User: What surface does this minibinder cover on its target, a YqcC-like domain-containing protein from Oceanospirillales?

Target: MVYRENIASYEQVELALQSLQQEMHRSGHWSELGISVEALASEQPFCLDAMNFSQWLQFVFIPNMQALIDAKQILPSLTKGQGIEPMASEFYKNTTADQAVITVIRQLDDLLQD

Starting binder: SKEEARRFYLAQQEDFLAAIQREAEEALRRAGGDGAARARILEESATKKGKARQFMMWLLSQLN

The predicted pose of the binder on its target:
């Protein structure tokens, strides 16, 4: 194990995940329906052939990030210019509520950058 | 290195998938012969594993 664990980073990421969920609810991007096991078998980036980007955040990204935090596992370490913000900026373009979602996503990418 | 990061993420995912499996086995043990509960547990476990695999695909894509 070569990566160092950071307790302060867990709290900051968890708060950002909570903010993301709140902003997705406010903007109408949180689905009340589940996702099928078949959709989760997608071989495309962000499961583009089976779900939209908001569903990928809701069903894939958020739960797995929370599970890593809960298990005290090493969080993703992103290089500069990578992350989920580029796709978010493409998907969420037109409302003040969408901009709030993008802002939290930028915070998450920044927190995950080493 | 990118190769070290890839090996690390894959090893961490194997541990995570194993934890999901252990949780399912414990839940199945408590459910006993309750067929409906067992079916729900297996479906939830398959869904969690599917989500974990999709998350790993994203992580590996960030290394390229």
């Amino acid at each position: 194990m070569v990566y160092r664990e950071n307790i302060a980073s867990y709290e900051q990421v968890e708060l950002a995940l909570q903010s993301l969920q709140q902003e997705m609810h406010r903007s109408g991007h949180w689905s009340e329906l589940g996702i099928s096991v078949e959709a989760l078998a997608s071989e495309q980036p962000f499961c583009l052939d089976a779900m939209n980007f908001s569903q990928w955040l809701q069903f894939v990204f958020i739960p797995n990030m929370q599970a890593l935090i809960d298990a005290k596992q090493i969080l993703p370490s992103l290089t500069k210019g990578q992350g989920i913000e580029p796709m978010a900026s493409e998907f969420y373009k037109n409302t003040t509520a969408d901009q709030a979602v993008i802002t939290v996503i930028r915070q998450l990418d920044d927190l995950l950058q080493d | 290195s990118k190769e070290e990061a890839r090996r690390f993420y894959l090893a961490q995912q194997e541990d995570f998938l194993a934890a999901i499996q252990r949780e399912a086995e414990e839940a199945l043990r408590r459910a006993g012969g309750d067929g409906a509960a067992r079916a729900r547990i297996l479906e939830e476990s398959a869904t969690k594993k599917g989500k974990a695999r999709q998350f790993m695909m994203w992580l590996l894509s960030q290394l390229n």

Expert: It covers a largely hydrophobic patch of helices and loops, including target Phe46, Trp56, Phe61 and Leu68, with backbone groups available for hydrogen bonds. The binder's second helix makes most contacts, while its first contributes Phe8, Tyr9, Gln12 and Phe16. None of these binders has been made or tested, so all structures and binding effects are predictions.

User: What does lysine 51 to serine do?

Expert: Lys51, in the second helix, rests against target Leu40 and Phe59, and its backbone hydrogen-bonds to target Asn64. The change is predicted to boost binding greatly. Ser51 keeps that bond and adds others to target Asn64 and the Phe59 backbone, probably because its short hydroxyl sits close to both. This variant becomes the reference, the best design so far, on which subsequent changes are made and judged.

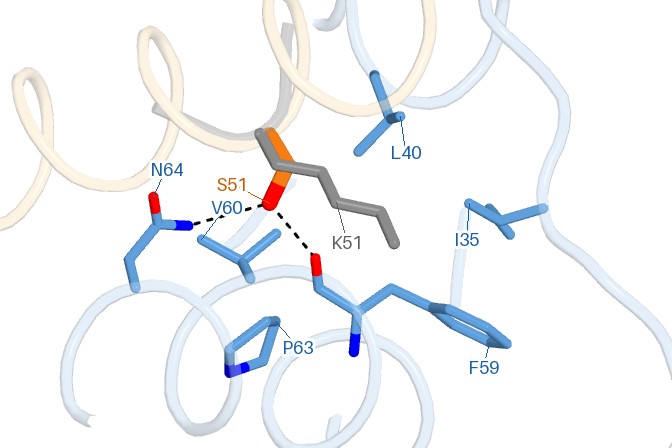
Lysine 51 to serine, with the old side chain gray, the new one orange, and target residues including Leu40, Phe59 and Asn64 blue. Here and below, any dashes link polar atoms that lie close in one sampled model; the text goes by what most predictions agree on, which may be fewer bonds.

User: And phenylalanine 55 to leucine, a turn further along?

Expert: Phe55 nestles among target Phe61, Asn64, Met65 and Leu68. Leucine is predicted to diminish binding sharply. No reliable pose emerges, so poorer filling of this site is only a possible reason.

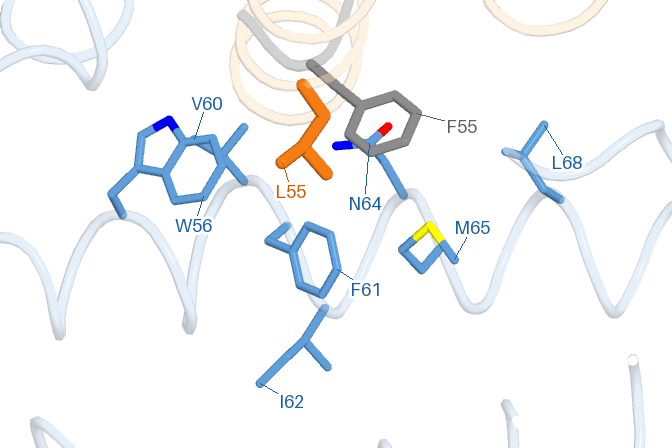
Phenylalanine 55 to leucine, overlaid on the reference pose beside target Phe61, Met65 and Leu68.

User: What if phenylalanine 55 to leucine comes with leucine 59 to isoleucine?

Expert: Phe55 occupies that same site, and Leu59 touches target Pro76. The pair is predicted to leave binding about unchanged and is not kept. Leu55 reaches only target Phe61 and Asn64, Ile59 retains Pro76, and binder Tyr9 gains contacts with target Pro76 and Ser77. Ile59 apparently offsets the cost of Leu55, perhaps by shifting how the helices sit.

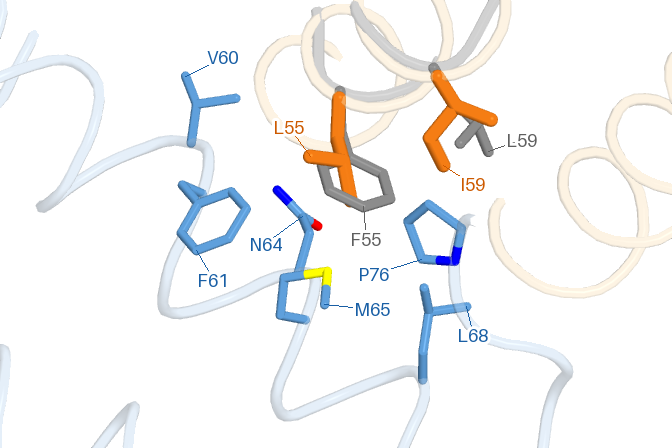
Phenylalanine 55 to leucine and leucine 59 to isoleucine, with target Phe61, Asn64 and Pro76.

User: How about alanine 46 to arginine, serine 51 to glutamine, tryptophan 58 to phenylalanine and asparagine 64 to aspartate?

Expert: Ala46 touches target Val37, Ser51 bonds to target Phe59 and Asn64, and Trp58 fills a pocket including target Phe46, Trp56 and Ile84. The binder's terminal Asn64 bonds through its backbone to target Gln82. Together the changes are predicted to diminish binding greatly. Arg46 only grazes Val37, Gln51 loses a bond, Phe58 loses target Pro76 and Gly83, and Asp64 makes no lasting contact. Their individual costs cannot be separated here.

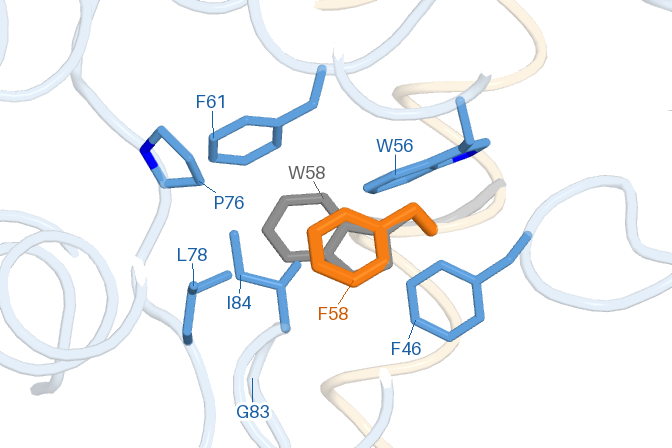
Tryptophan 58 to phenylalanine among target Phe46, Trp56, Pro76 and Gly83.

User: What about phenylalanine 8 to arginine, glutamine 54 to isoleucine, phenylalanine 55 to tyrosine and methionine 57 to valine?

Expert: Phe8 touches target Ile74, Gln54 bonds to the target backbone at Leu40 and Ser42, Phe55 meets target Phe61, and Met57 lies against target Glu43. This set is predicted to diminish binding severely. Without a dependable pose the cause is unclear, although isoleucine cannot make glutamine's side-chain hydrogen bonds.

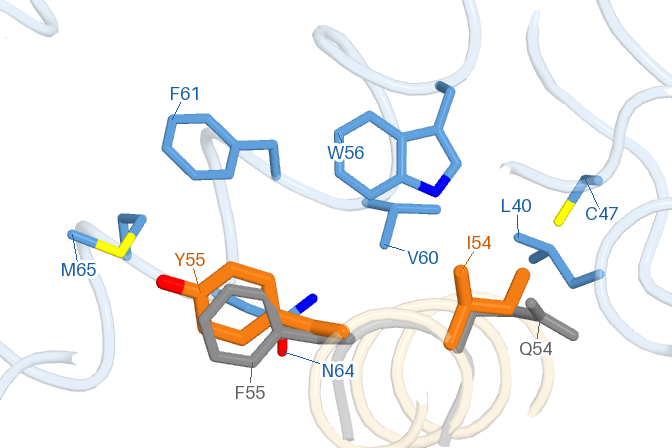
Phenylalanine 55 to tyrosine and glutamine 54 to isoleucine, overlaid on the reference pose near target Leu40, Val60 and Phe61.

User: How does serine 51 to histidine fare?

Expert: Ser51 hydrogen-bonds to target Phe59 and Asn64. Histidine there is predicted to diminish binding by a wide margin. The binder's placement becomes uncertain, but a rigid ring plausibly fits poorly where a small hydroxyl sits.

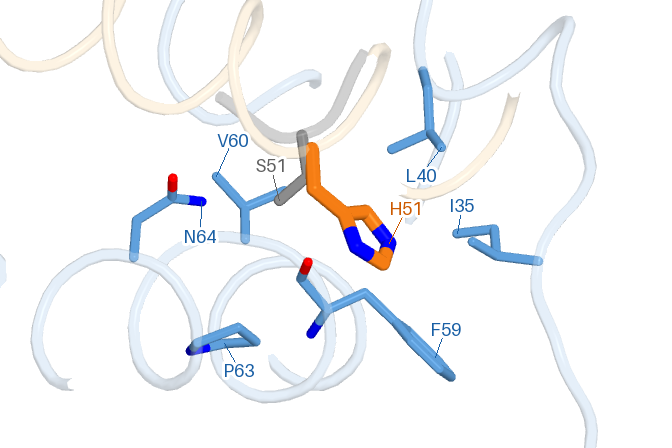
Serine 51 to histidine beside target Leu40, Phe59 and Asn64.

User: And glutamate 43 to histidine?

Expert: Binder Glu43, earlier in the second helix, only brushes target Val37. Predicted binding stays about level, and the reference stands. His43 is equally peripheral, which probably explains the tolerance, even though a few contacts elsewhere disappear.

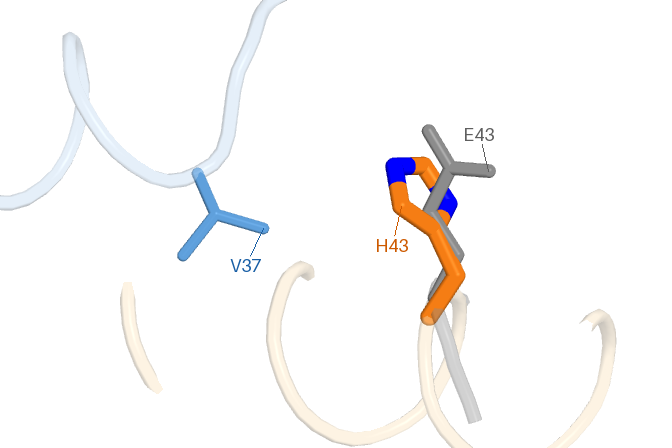
Glutamate 43 to histidine near target Val37.

User: What does serine 51 to glutamine do alone?

Expert: Ser51 bonds to target Asn64 through both backbone and side chain, and also to the target Phe59 backbone. The swap is predicted to diminish binding strongly. Gln51 adds packing against target Leu40 and Phe59 but lacks the side-chain bond to Asn64. As with lysine, extra reach seems a poor substitute for serine's compact bonding.

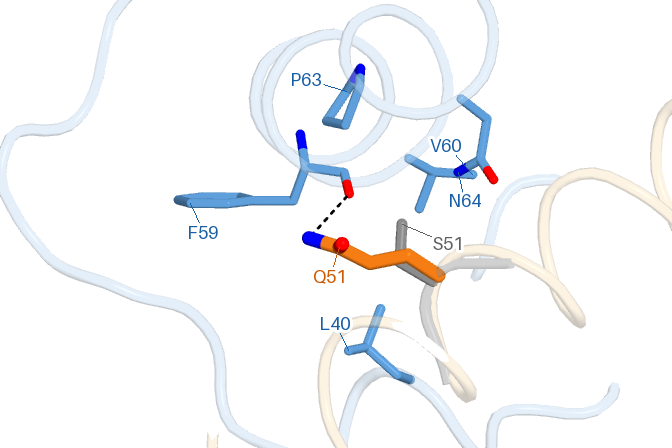
Serine 51 to glutamine with target Leu40, Phe59 and Asn64.

User: Suppose alanine 46 to arginine, serine 51 to glutamine and tryptophan 58 to phenylalanine join glutamine 62 to leucine?

Expert: Ala46 meets target Val37, Ser51 makes its hydrogen bonds, and Trp58 fills its pocket. Gln62 touches target Leu78 and bonds to Gln82 and the Gly83 backbone. The combination is predicted to diminish binding greatly. Arg46 scarcely reaches Val37, Phe58 covers less of the pocket, and Leu62 loses the Gly83 bond. Gln51, again missing a bond, could be enough to explain the result.

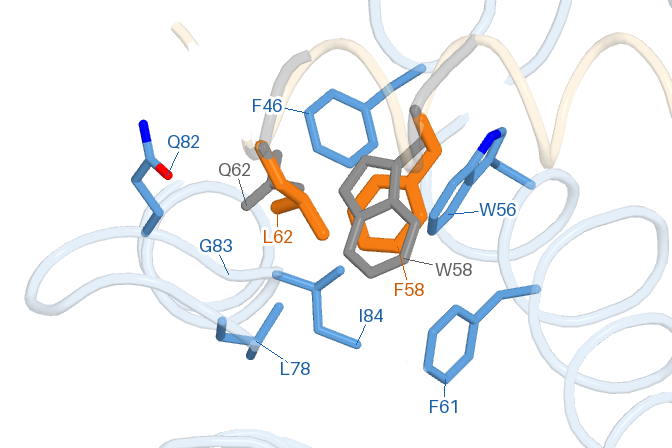
Tryptophan 58 to phenylalanine and glutamine 62 to leucine, with target Phe46, Leu78 and Gln82.

User: What happens with glutamine 54 to valine and methionine 57 to serine?

Expert: Gln54 contacts target Leu40, Cys47 and Val60 while bonding to the Leu40 and Ser42 backbones, and Met57 touches target Glu43. These changes are predicted to diminish binding. Val54 preserves the packing without the bonds, and Ser57 hardly reaches Glu43. Either loss may matter, as may contacts lost around target Gln82 and Gly83.

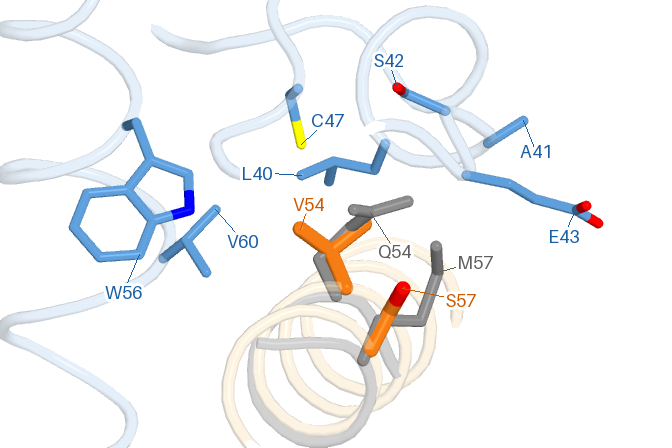
Glutamine 54 to valine and methionine 57 to serine, with target Leu40, Ser42 and Glu43.

User: And tryptophan 58 to phenylalanine with glutamine 62 to glutamate?

Expert: Trp58 and Gln62 both contact target Leu78 and Gly83. Binding is predicted to hold roughly steady, so neither change is kept. Phe58 retains the pocket contacts except target Pro76, and Glu62 keeps the Gly83 bond but loses the one to target Gln82. A smaller aromatic ring appears adequate here.

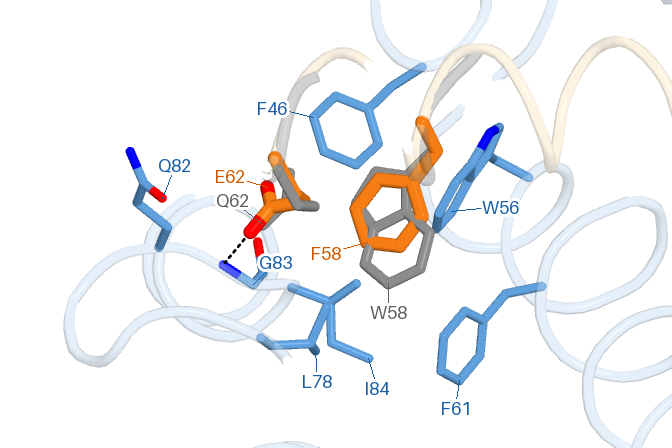
Tryptophan 58 to phenylalanine and glutamine 62 to glutamate, with target Trp56, Leu78 and Gly83.

User: How about threonine 47 to leucine and methionine 57 to lysine?

Expert: Thr47 leans on target Leu40, and Met57 on target Glu43. This variant is predicted to boost binding and becomes the reference. Leu47 meets target Val37, while Lys57 forms a salt bridge with target Glu43 and bonds to the Ser42 backbone. Hydrophobic contact and charge pairing could both help, but neither is isolated.

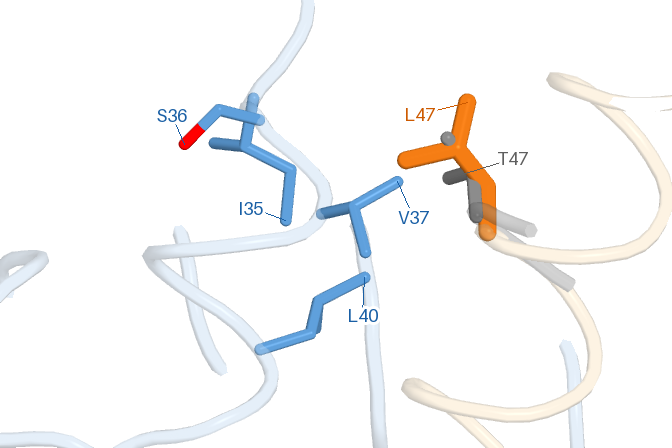
Threonine 47 to leucine near target Val37 and Leu40.

User: What follows from alanine 46 to arginine, leucine 47 to valine, phenylalanine 55 to tryptophan and lysine 57 to histidine?

Expert: Ala46 and Leu47 share target Val37, Phe55 sits by target Phe61 and Met65, and Lys57 pairs with target Glu43. Replacing all four is predicted to diminish binding steeply. No trustworthy pose results, leaving crowding by Trp55 or a lost salt bridge as conjectures.

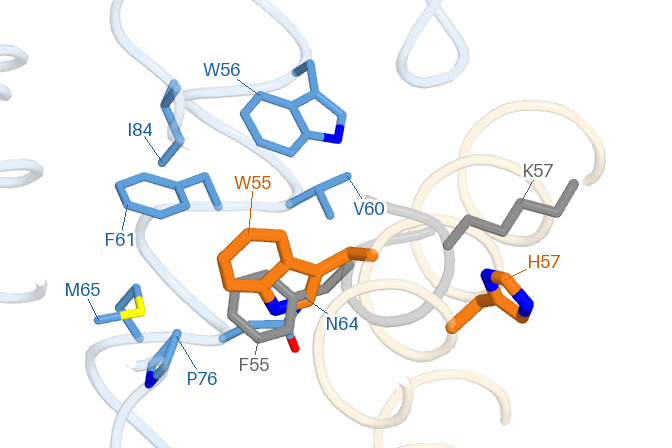
Phenylalanine 55 to tryptophan and lysine 57 to histidine, with target Trp56, Phe61 and Met65.

User: And glutamine 12 to leucine, serine 51 to valine, tryptophan 58 to isoleucine and leucine 63 to asparagine?

Expert: Gln12 touches target Leu68 and bonds to the Ile74 backbone, Ser51 bonds to target Phe59 and Asn64, Trp58 occupies its pocket, and Leu63 skims target Gln82. The variant is predicted to diminish binding greatly, and its pose is unresolved. It removes hydrogen-bonding groups and an aromatic ring at once, so no single change can be blamed.

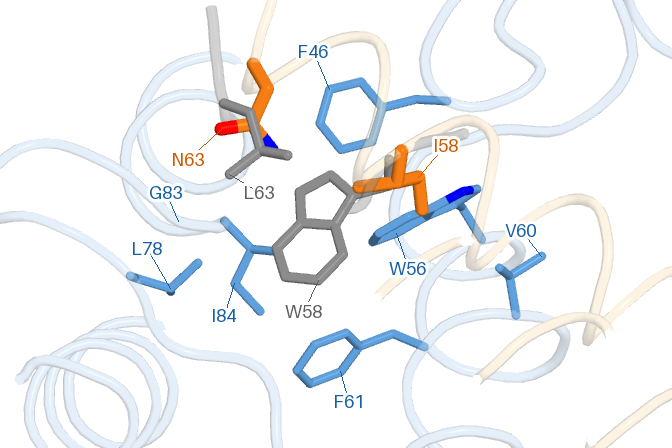
Tryptophan 58 to isoleucine and leucine 63 to asparagine, overlaid on the reference pose near target Phe46, Trp56 and Leu78.

User: What does phenylalanine 16 to methionine do?

Expert: Phe16, in the first helix, lies against target Ala67 and Leu68. Methionine is predicted to boost binding and joins the reference. Met16 keeps Leu68 and reaches target Asn64 instead of Ala67, suggesting that a flexible chain follows this helical surface better than a rigid ring.

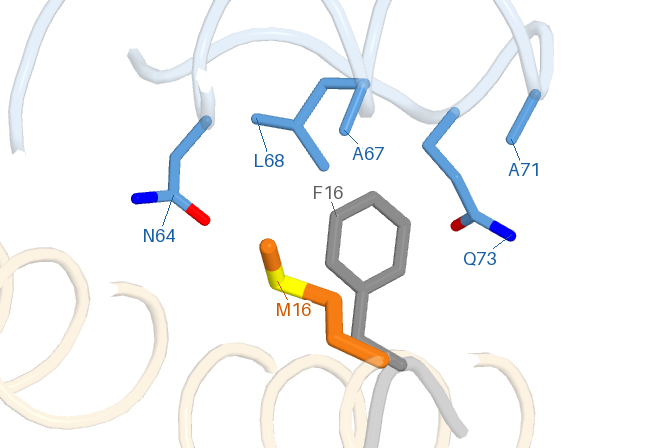
Phenylalanine 16 to methionine beside target Asn64, Ala67 and Leu68.

User: What about tyrosine 9 to serine with glutamine 62 to histidine?

Expert: Tyr9 bonds to the target Ser77 backbone, and Gln62 engages target Leu78, Gln82 and Gly83. The pair is predicted to diminish binding. Ser9 has no persistent contact, His62 holds only Gln82, and binder Trp58 loses Gly83. A looser hold on this stretch of the target is the likely cause, through either change or both.

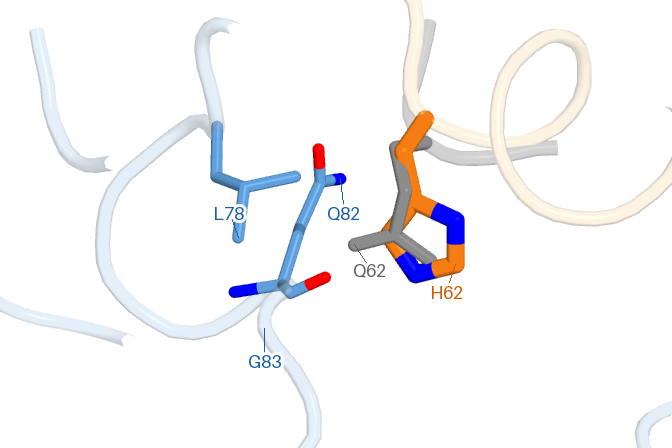
Glutamine 62 to histidine with target Leu78, Gln82 and Gly83.

User: And leucine 47 to isoleucine, alanine 52 to leucine, methionine 56 to tyrosine and tryptophan 58 to phenylalanine?

Expert: Leu47 contacts target Ile35, Ser36 and Val37, Ala52 grazes target Asn64, Met56 has no stable target partner, and Trp58 fills its pocket. Collectively the changes are predicted to boost binding, and all are kept. Ile47 shifts to target Leu40, while Leu52 and Tyr56 only brush target Asn64 and Leu68, respectively. Phe58 holds target Phe46, Trp56, Leu78 and Ile84, and binder Met16 trades target Asn64 for Ala67 and Ala71. The binder may settle differently, but the contacts single out no cause.

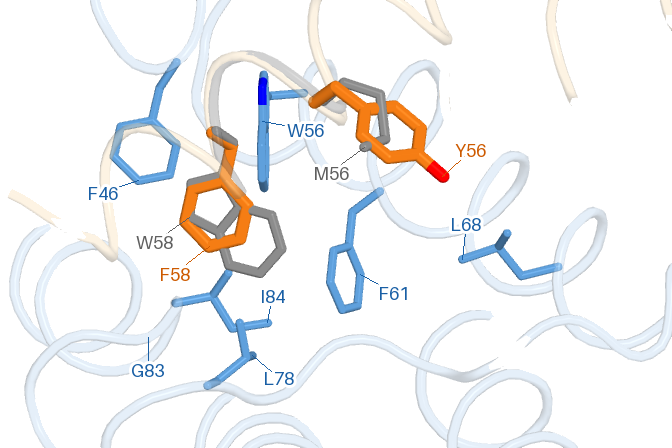
Tryptophan 58 to phenylalanine and methionine 56 to tyrosine, with target Phe46, Trp56 and Leu68.

User: Which design is best overall?

Expert: That variant is. Relative to the start, it carries Met16, Ile47, Ser51, Leu52, Tyr56, Lys57 and Phe58, which together are predicted to boost binding greatly, with a confidently modelled interface.

Final binder: SKEEARRFYLAQQEDMLAAIQREAEEALRRAGGDGAARARILEESAIKKGSLRQFYKFLLSQLN

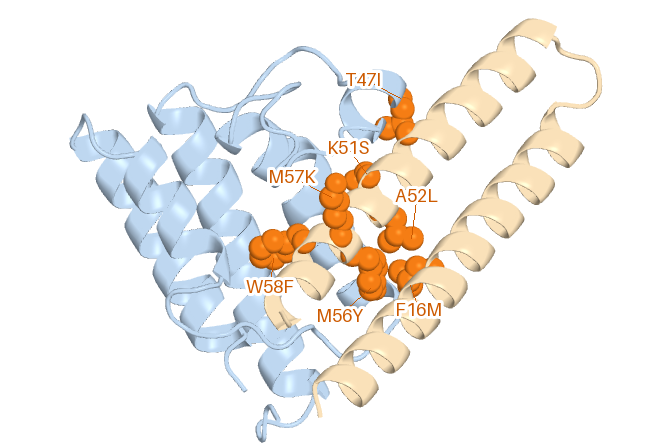
The whole final complex, with the target pale blue, the binder pale orange and side chains that differ from the start as orange spheres.

User: What does this target want from a binder?

Expert: The predictions favor a helix combining hydrophobic packing with hydrogen bonds to the target backbone. The clearest preference is small, polar serine at binder position 51. Phenylalanine suits position 55, against target Phe61 and Met65, while position 58 accepts phenylalanine or tryptophan. On the first helix, flexible methionine is favored over phenylalanine at 16.

Evidence from combined changes is less direct. It favors binder Gln54, Tyr9 and Gln62 for bonding to the target backbone, leucine or isoleucine at 47, and Lys57 near target Glu43, although the final model shows a backbone hydrogen bond there rather than a salt bridge. Binder Phe8, Gln12 and Leu59 complete the interface around target Ile74 and Pro76.

The predictions disfavor lysine, glutamine or histidine at binder position 51, and combinations that strip side-chain hydrogen bonds from positions 9 or 54. They also discourage replacing Phe55, where leucine is tolerated only alongside Ile59.